Side-chain changes in a nanobody against a Fido domain protein

The site on this target, a Fido domain-containing protein from Deinococci, mixes nonpolar helical surface with loops bearing polar and charged groups. A binder must cover the former while leaving the latter with hydrogen-bond partners or water. All structures and binding outcomes here are computed, and none comes from measurement.

Target sequence: MTFFWKVAALGYLIIQNHGFSDANKRTALLAMETTLQWNGQYPKWSQETKTLTMKLVGAGHLSLEGLRFALLAACGYNVDQYDDLKEL

Starting nanobody: QVQLVESGGGLVQAGGSLRLSCAASGYTSSIFLMGWFRQAPGKEREGVAAMESRGSSALYADSVKGRFTISRDKGKNTVYLQMDSLKPEDTATYYCAALSRGYGGYLFAQWGQGTQVTVSS

The predicted pose of the binder on its target:
């Protein structure tokens, strides 16, 4: 599992293991953003975008793959051209 | 930027059907998810259905499974919500939403203005 998959899985795991609540959404966001920043990735997304993204995850309307794409986009990558094999 | 325009709301009897449309325009190649939320008076906005642009799979709230169908016009940036076997509990303002990558920017969320669905008993 490559880096952005692992970050998405971390956020998904927090929501899945603790149920959907505002506190769990904030914890998942913090964990994902901290992990990204520790590894030199600096996501740029508004609070409204964070809220919609986490509402979609919690409601089961954004897949793990979809969350990975959202994180890539937030970090400025072109998700249509992103090569997973270079994600080491 | 992406713009979302909803249509198709209205008043319908319980057991009836409605079809909602959400047309996306602007920088639509950057959209990777479109979906529907709804908000009844005094309640929080909740997810109803969504489609990711990569692939054909649709995701539904448990309360609408088997009654609602989300679909997408192939080659177009329009998503539909077919709402069958409507119940008074489905009465809400329905909002279209999209997640996209802005050109030269990062992840961006967009909401439509909402369309009212009222189901009378």
């Amino acid at each position: 599992m490559t880096f952005f998959w692992k970050v998405a899985a971390l956020g998904y795991l927090i929501i899945q293991n603790h149920g959907f609540s505002d506190a769990n959404k904030r914890t998942a966001l913090l964990a994902m953003e901290t992990t990204l920043q520790w590894n030199g990735q600096y996501p740029k997304w508004s609070q409204e975008t964070k809220t919609l993204t986490m509402k979609l995850v919690g409601a089961g309307h954004l897949s793990l793959e979809g969350l990975r794409f959202a994180l890539l986009a937030a970090c400025g990558y072109n998700v249509d051209q992103y090569d997973d094999l270079k994600e080491l | 930027q992406v713009q979302l325009v909803e249509s198709g709301g209205g008043l319908v009897q319980a057991g009836g059907s409605l079809r909602l449309s959400c047309a996306a325009s602007g920088y639509t190649s950057s959209i990777f998810l479109m979906g529907w939320f709804r908000q009844a008076p005094g309640k929080e906005r909740e997810g109803v259905a969504a489609m990711e642009s990569r692939g054909s799979s649709a995701l539904y709230a448990d309360s609408v499974k088997g009654r609602f169908t989300i679909s997408r016009d192939k080659g177009k940036n329009t998503v539909y919500l077919q709402m069958d076997s409507l119940k008074p509990e489905d009465t809400a303002t329905y909002y279209c939403a999209a997640l996209s990558r802005g050109y030269g920017g990062y992840l961006f969320a967009q909401w439509g203005q909402g369309t009212q669905v009222t189901v009378s008993s």

Numbering is sequential along each chain, without antibody conventions, and residues belong to the nanobody unless assigned to the target. Each trial modifies the template, the best design so far.

The F32E+Y106H+F108Y variant is expected to bind much more weakly than the template, and yields no reliable pose. In the template, F32 (CDR1) rests on target F69 and A70, while in CDR3, Y106 covers target K44 and A74 to G76, and F108 grazes target T49. A carboxylate against nonpolar surface is a plausible cost, though the changes cannot be separated.

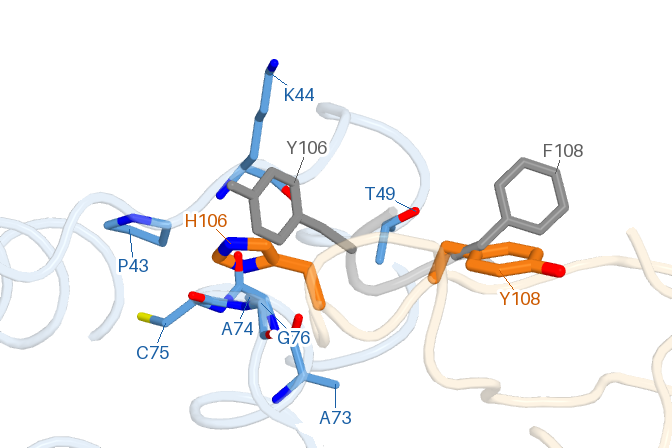
Y106H and F108Y laid onto the template's pose near target K44, T49 and A73 to G76, with old side chains gray, new ones orange and target residues blue. These views use one predicted model apiece and draw its polar contacts as dashes; the description keeps to bonds found in a majority of the models.

Bottom line on E52G+R54P+L59Y in CDR2: much poorer predicted binding, with no dependable placement. The template's E52 hydrogen-bonds to target S63, R54 forms a salt bridge with target D80, and L59 lies along target G60 to L62. Glycine and proline cannot supply those polar side-chain bonds, which may contribute.

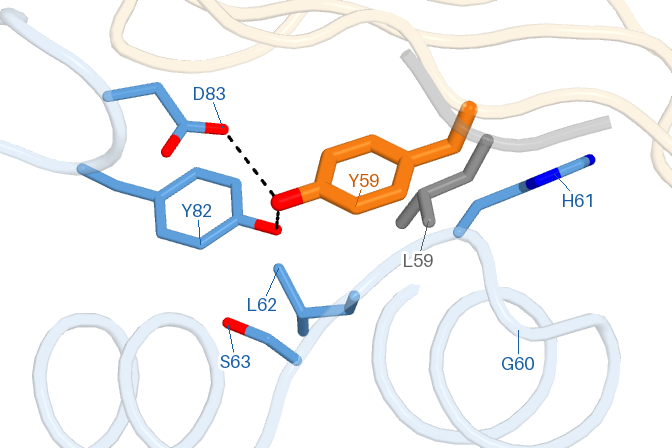
L59Y beside target G60 to S63.

The F32Q+G105Y+Y106W variant shows far poorer modelled binding, and its pose is uncertain. It puts an amide where F32 meets target F69 and A70, and enlarges adjacent CDR3 residues near target A73 and G76. Either lost nonpolar contact or crowding could be responsible.

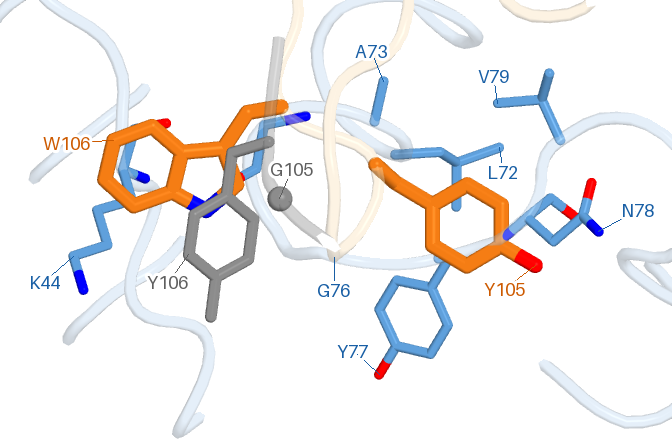
G105Y and Y106W laid onto the template's pose near target K44 and A73 to V79.

The A109L variant is predicted to bind far more weakly, and no trustworthy complex emerges. A109 in CDR3 sits against target T49 and L52, its backbone hydrogen-bonded to T49. So close an approach probably leaves little room beyond a methyl group.

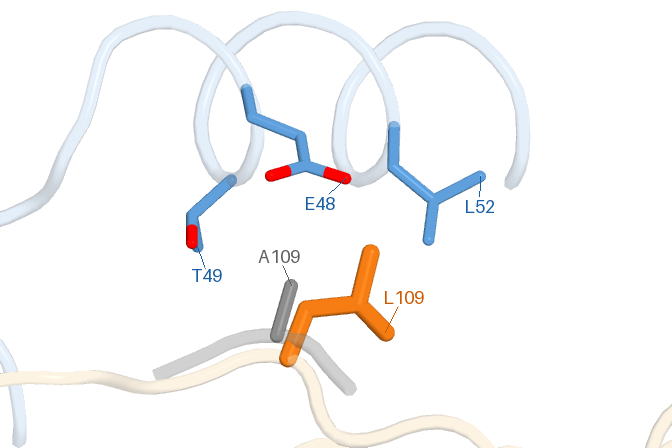
A109L beside target E48, T49 and L52.

Bottom line on L107F: a large predicted loss of binding, without a settled pose. L107 in CDR3 nestles among target W45, T49, A70, A73 and A74. Phenylalanine is also hydrophobic, so its size or flat shape is the likely difficulty.

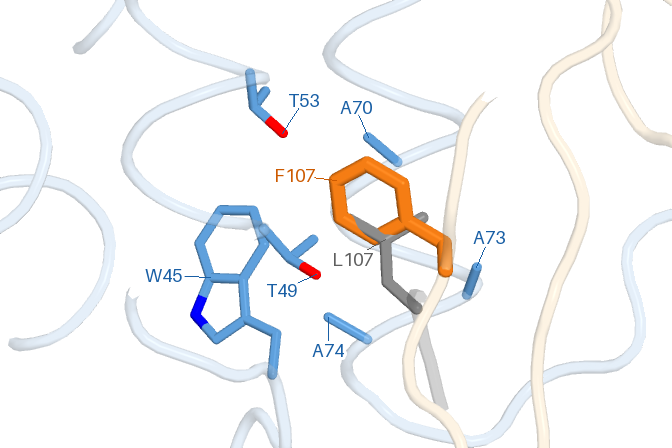
L107F among target W45, T49, A70, A73 and A74.

The Y106G variant shows far better predicted binding and becomes the template. The tyrosine's contacts with target K44 and A74 to G76 give way to a hydrogen bond between the backbones of G106 and target A73. L107 gains a similar bond with target K44, W111 bonds to target E48, and E52 reaches target L62, although A97 loses target L52 and L107 loses target A73. Removing the ring apparently lets CDR3 settle where the main chains can pair.

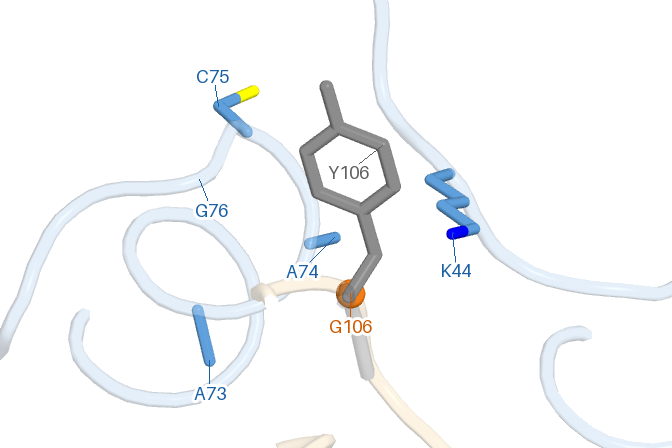
Y106G beside target K44 and A73 to G76.

The F32I variant is predicted to bind more strongly, and it is carried forward. In the template, F32 leans on target F69 and A73, whereas isoleucine only brushes these and A70. R101 in CDR3 gains a salt bridge with target D80. The smaller nonpolar residue may let neighbouring loops fit better, since its own contacts do not explain the gain.

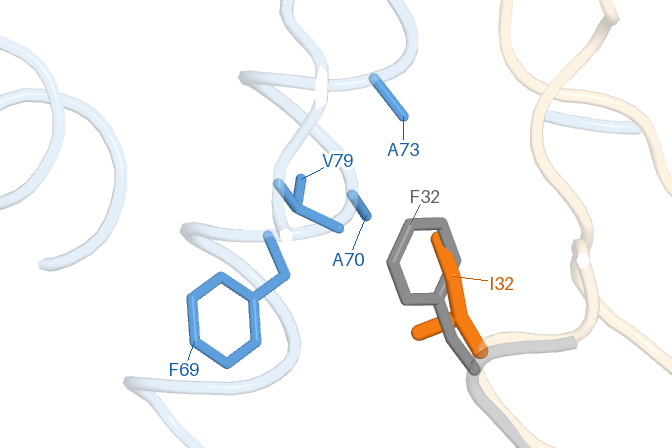
F32I near target F69, A70, A73 and V79.

Bottom line on L59F+L99Q+L107F: much poorer expected binding and no credible pose. In the template, L59 contacts target G60 and H61, L99 in CDR3 covers target L52 and L56, and L107 sits beside target W45. Glutamine brings polarity to a greasy patch, but L107F, already unfavorable alone, might suffice.

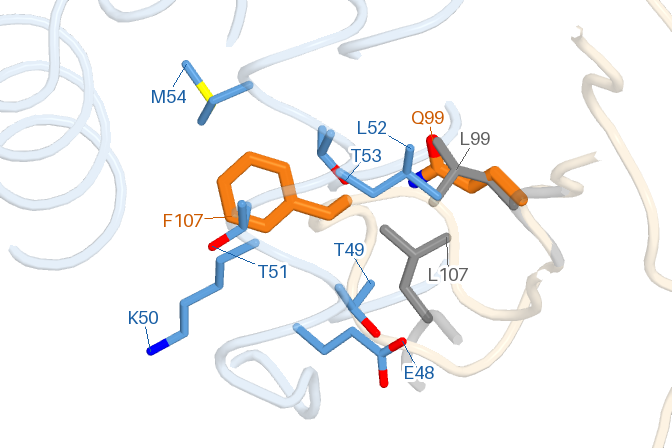
L99Q and L107F laid onto the template's pose near target E48 to M54.

The L107F variant, now on a template containing I32 and G106, again shows much poorer computed binding. The ring keeps leucine's contacts, including the backbone bond to target K44, and adds target A73, but R54 loses its salt bridge with target D80. The extra bulk may disturb the fit elsewhere.

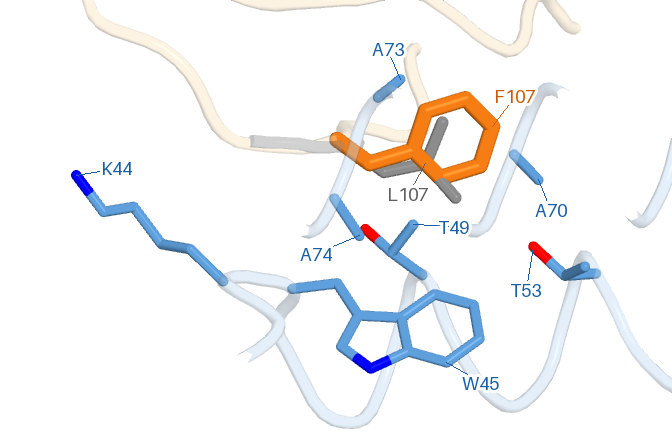
L107F amid target K44, W45, T49, A70, A73 and A74.

The L107I variant is expected to bind much more weakly too. It retains the same partners and adds target A73, so the contacts do not explain the loss. Because isoleucine matches leucine in size, the position seems sensitive to shape, here to branching next to the backbone.

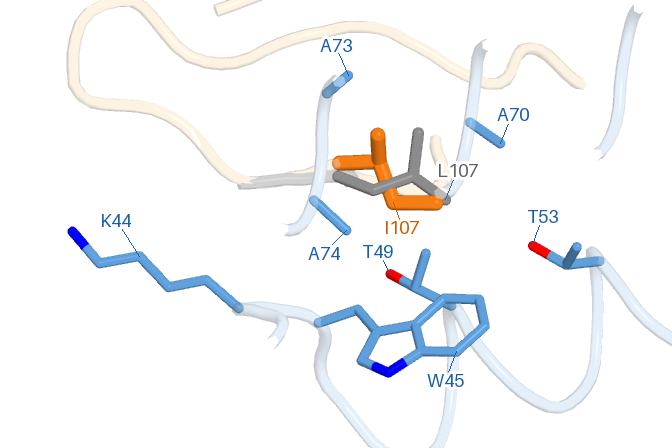
L107I amid target K44, W45, T49, A70, A73 and A74.

Bottom line on A109K: far poorer predicted binding, with the complex left ill-defined. A long, charged side chain replaces the methyl against target T49 and L52. Lysine and leucine differ in polarity yet fare alike, which points to limited space.

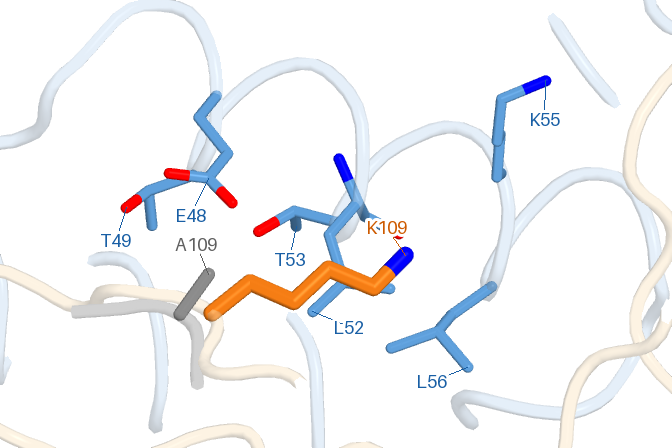
A109K laid onto the template's pose near target E48, T49 and L52.

The L33V+S57R+L59Q variant shows better modelled binding and becomes the template. V33 in CDR1 keeps target L62 but gives up target L56. In CDR2, R57 skims target S63, where serine had no lasting contact, and Q59 retains target G60 and H61. Framework V48 gains a backbone hydrogen bond to target H61, and L99 reaches target T53. The binder may sit more snugly, but no single change can be credited.

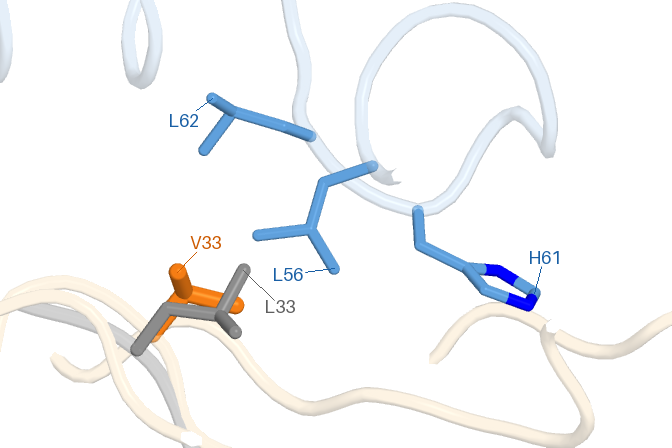
L33V near target L56, H61 and L62.

The I32F+A97I+L99P variant is predicted to bind far more weakly. F32 extends isoleucine's contact with target A70 to F69 and V79, but in CDR3, I97 scarcely meets target L52, which alanine lay against, and P99 abandons target L52, T53 and L56. The pose shifts, parting V33 from target L62 and framework F37 from target K55 and L56. Uncovering this helix is a likely cost, though the changes are confounded.

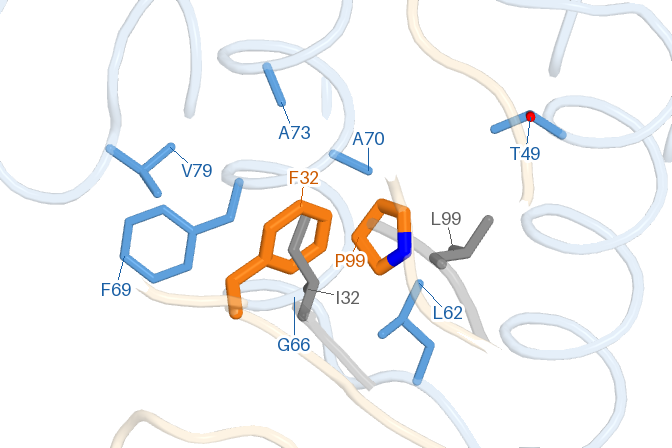
I32F and L99P near target T49, L62, F69, A70 and V79.

Bottom line on L99I: predicted binding is essentially unaffected, and the template stays. Isoleucine loses target T53 but still covers target L52 and L56, suggesting that either aliphatic shape serves this patch.

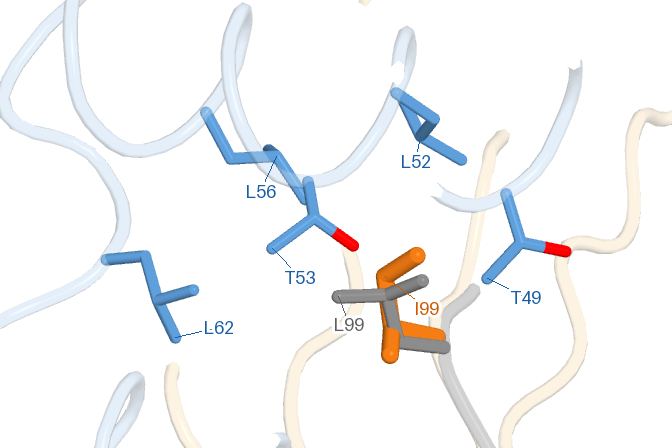
L99I near target L52, T53 and L56.

The R54Y variant shows roughly unchanged computed binding and is not adopted. Arginine lies on target F69, bonds to the backbone of target V79 and pairs with target D80. Tyrosine forgoes those polar bonds and rests on target E65 and F69, so ring contact may compensate.

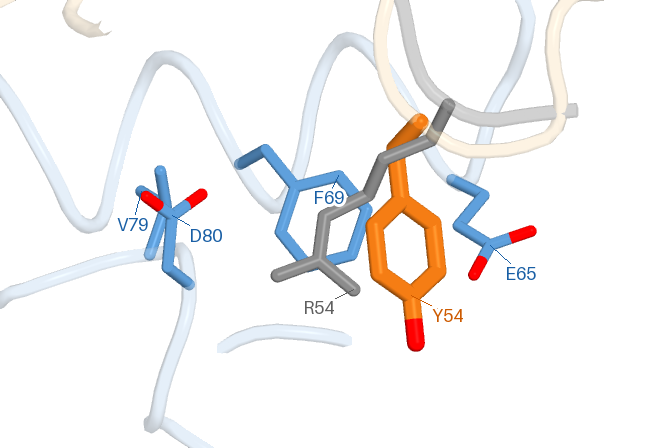
R54Y near target E65, F69, V79 and D80.

The R54S+L107G+F108L variant is expected to bind much more weakly. S54 loses the bonds to target V79 and D80 and hardly reaches target E65 and F69. G107 trades leucine's nonpolar contacts and bond to target K44 for a backbone bond to target T49, which L108, like F108, only grazes. R101 gains target V79, but Q59 loses target G60 and W111 its bond to target E48. Vacating leucine's pocket probably matters, though it is not isolated.

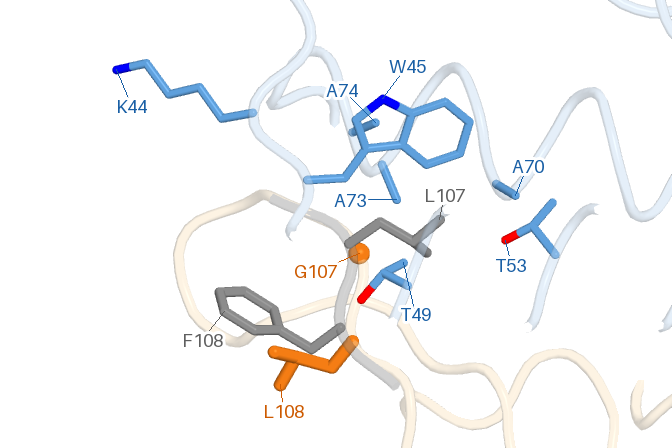
L107G and F108L near target K44, W45, T49, A70 and A74.

The best design overall carries F32I+L33V+S57R+L59Q+Y106G. It is predicted to bind far better than the starting nanobody, with a confidently modelled interface.

Final nanobody: QVQLVESGGGLVQAGGSLRLSCAASGYTSSIIVMGWFRQAPGKEREGVAAMESRGSRAQYADSVKGRFTISRDKGKNTVYLQMDSLKPEDTATYYCAALSRGYGGGLFAQWGQGTQVTVSS

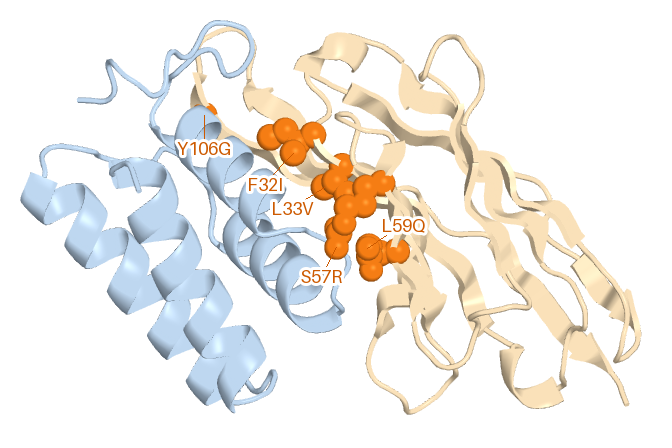
The final complex, with the target pale blue, the binder pale orange and side chains that differ from the start as orange spheres.

The predictions favor a CDR3 that fits closely: glycine at 106, with main-chain bonds from 106 and 107 to target A73 and K44; leucine at 107 beside target W45; and alanine at 109 against target T49 and L52. Target L52 and L56 are covered by F37 and by leucine or isoleucine at 99, while framework W111 meets target E48 and L52. Isoleucine is preferred to phenylalanine at 32.

Along the target's G60 to S63 loop, the favored arrangement includes hydrogen bonds from V48 and E52, with V33, R57 and Q59 supported only as a set. Position 54 accepts arginine or tyrosine against target F69, so its salt bridge appears replaceable. The models argue against leucine or lysine at 109 and phenylalanine or isoleucine at 107 and, less certainly, against polar residues at 32 or 99, proline at 99 and glycine at 107.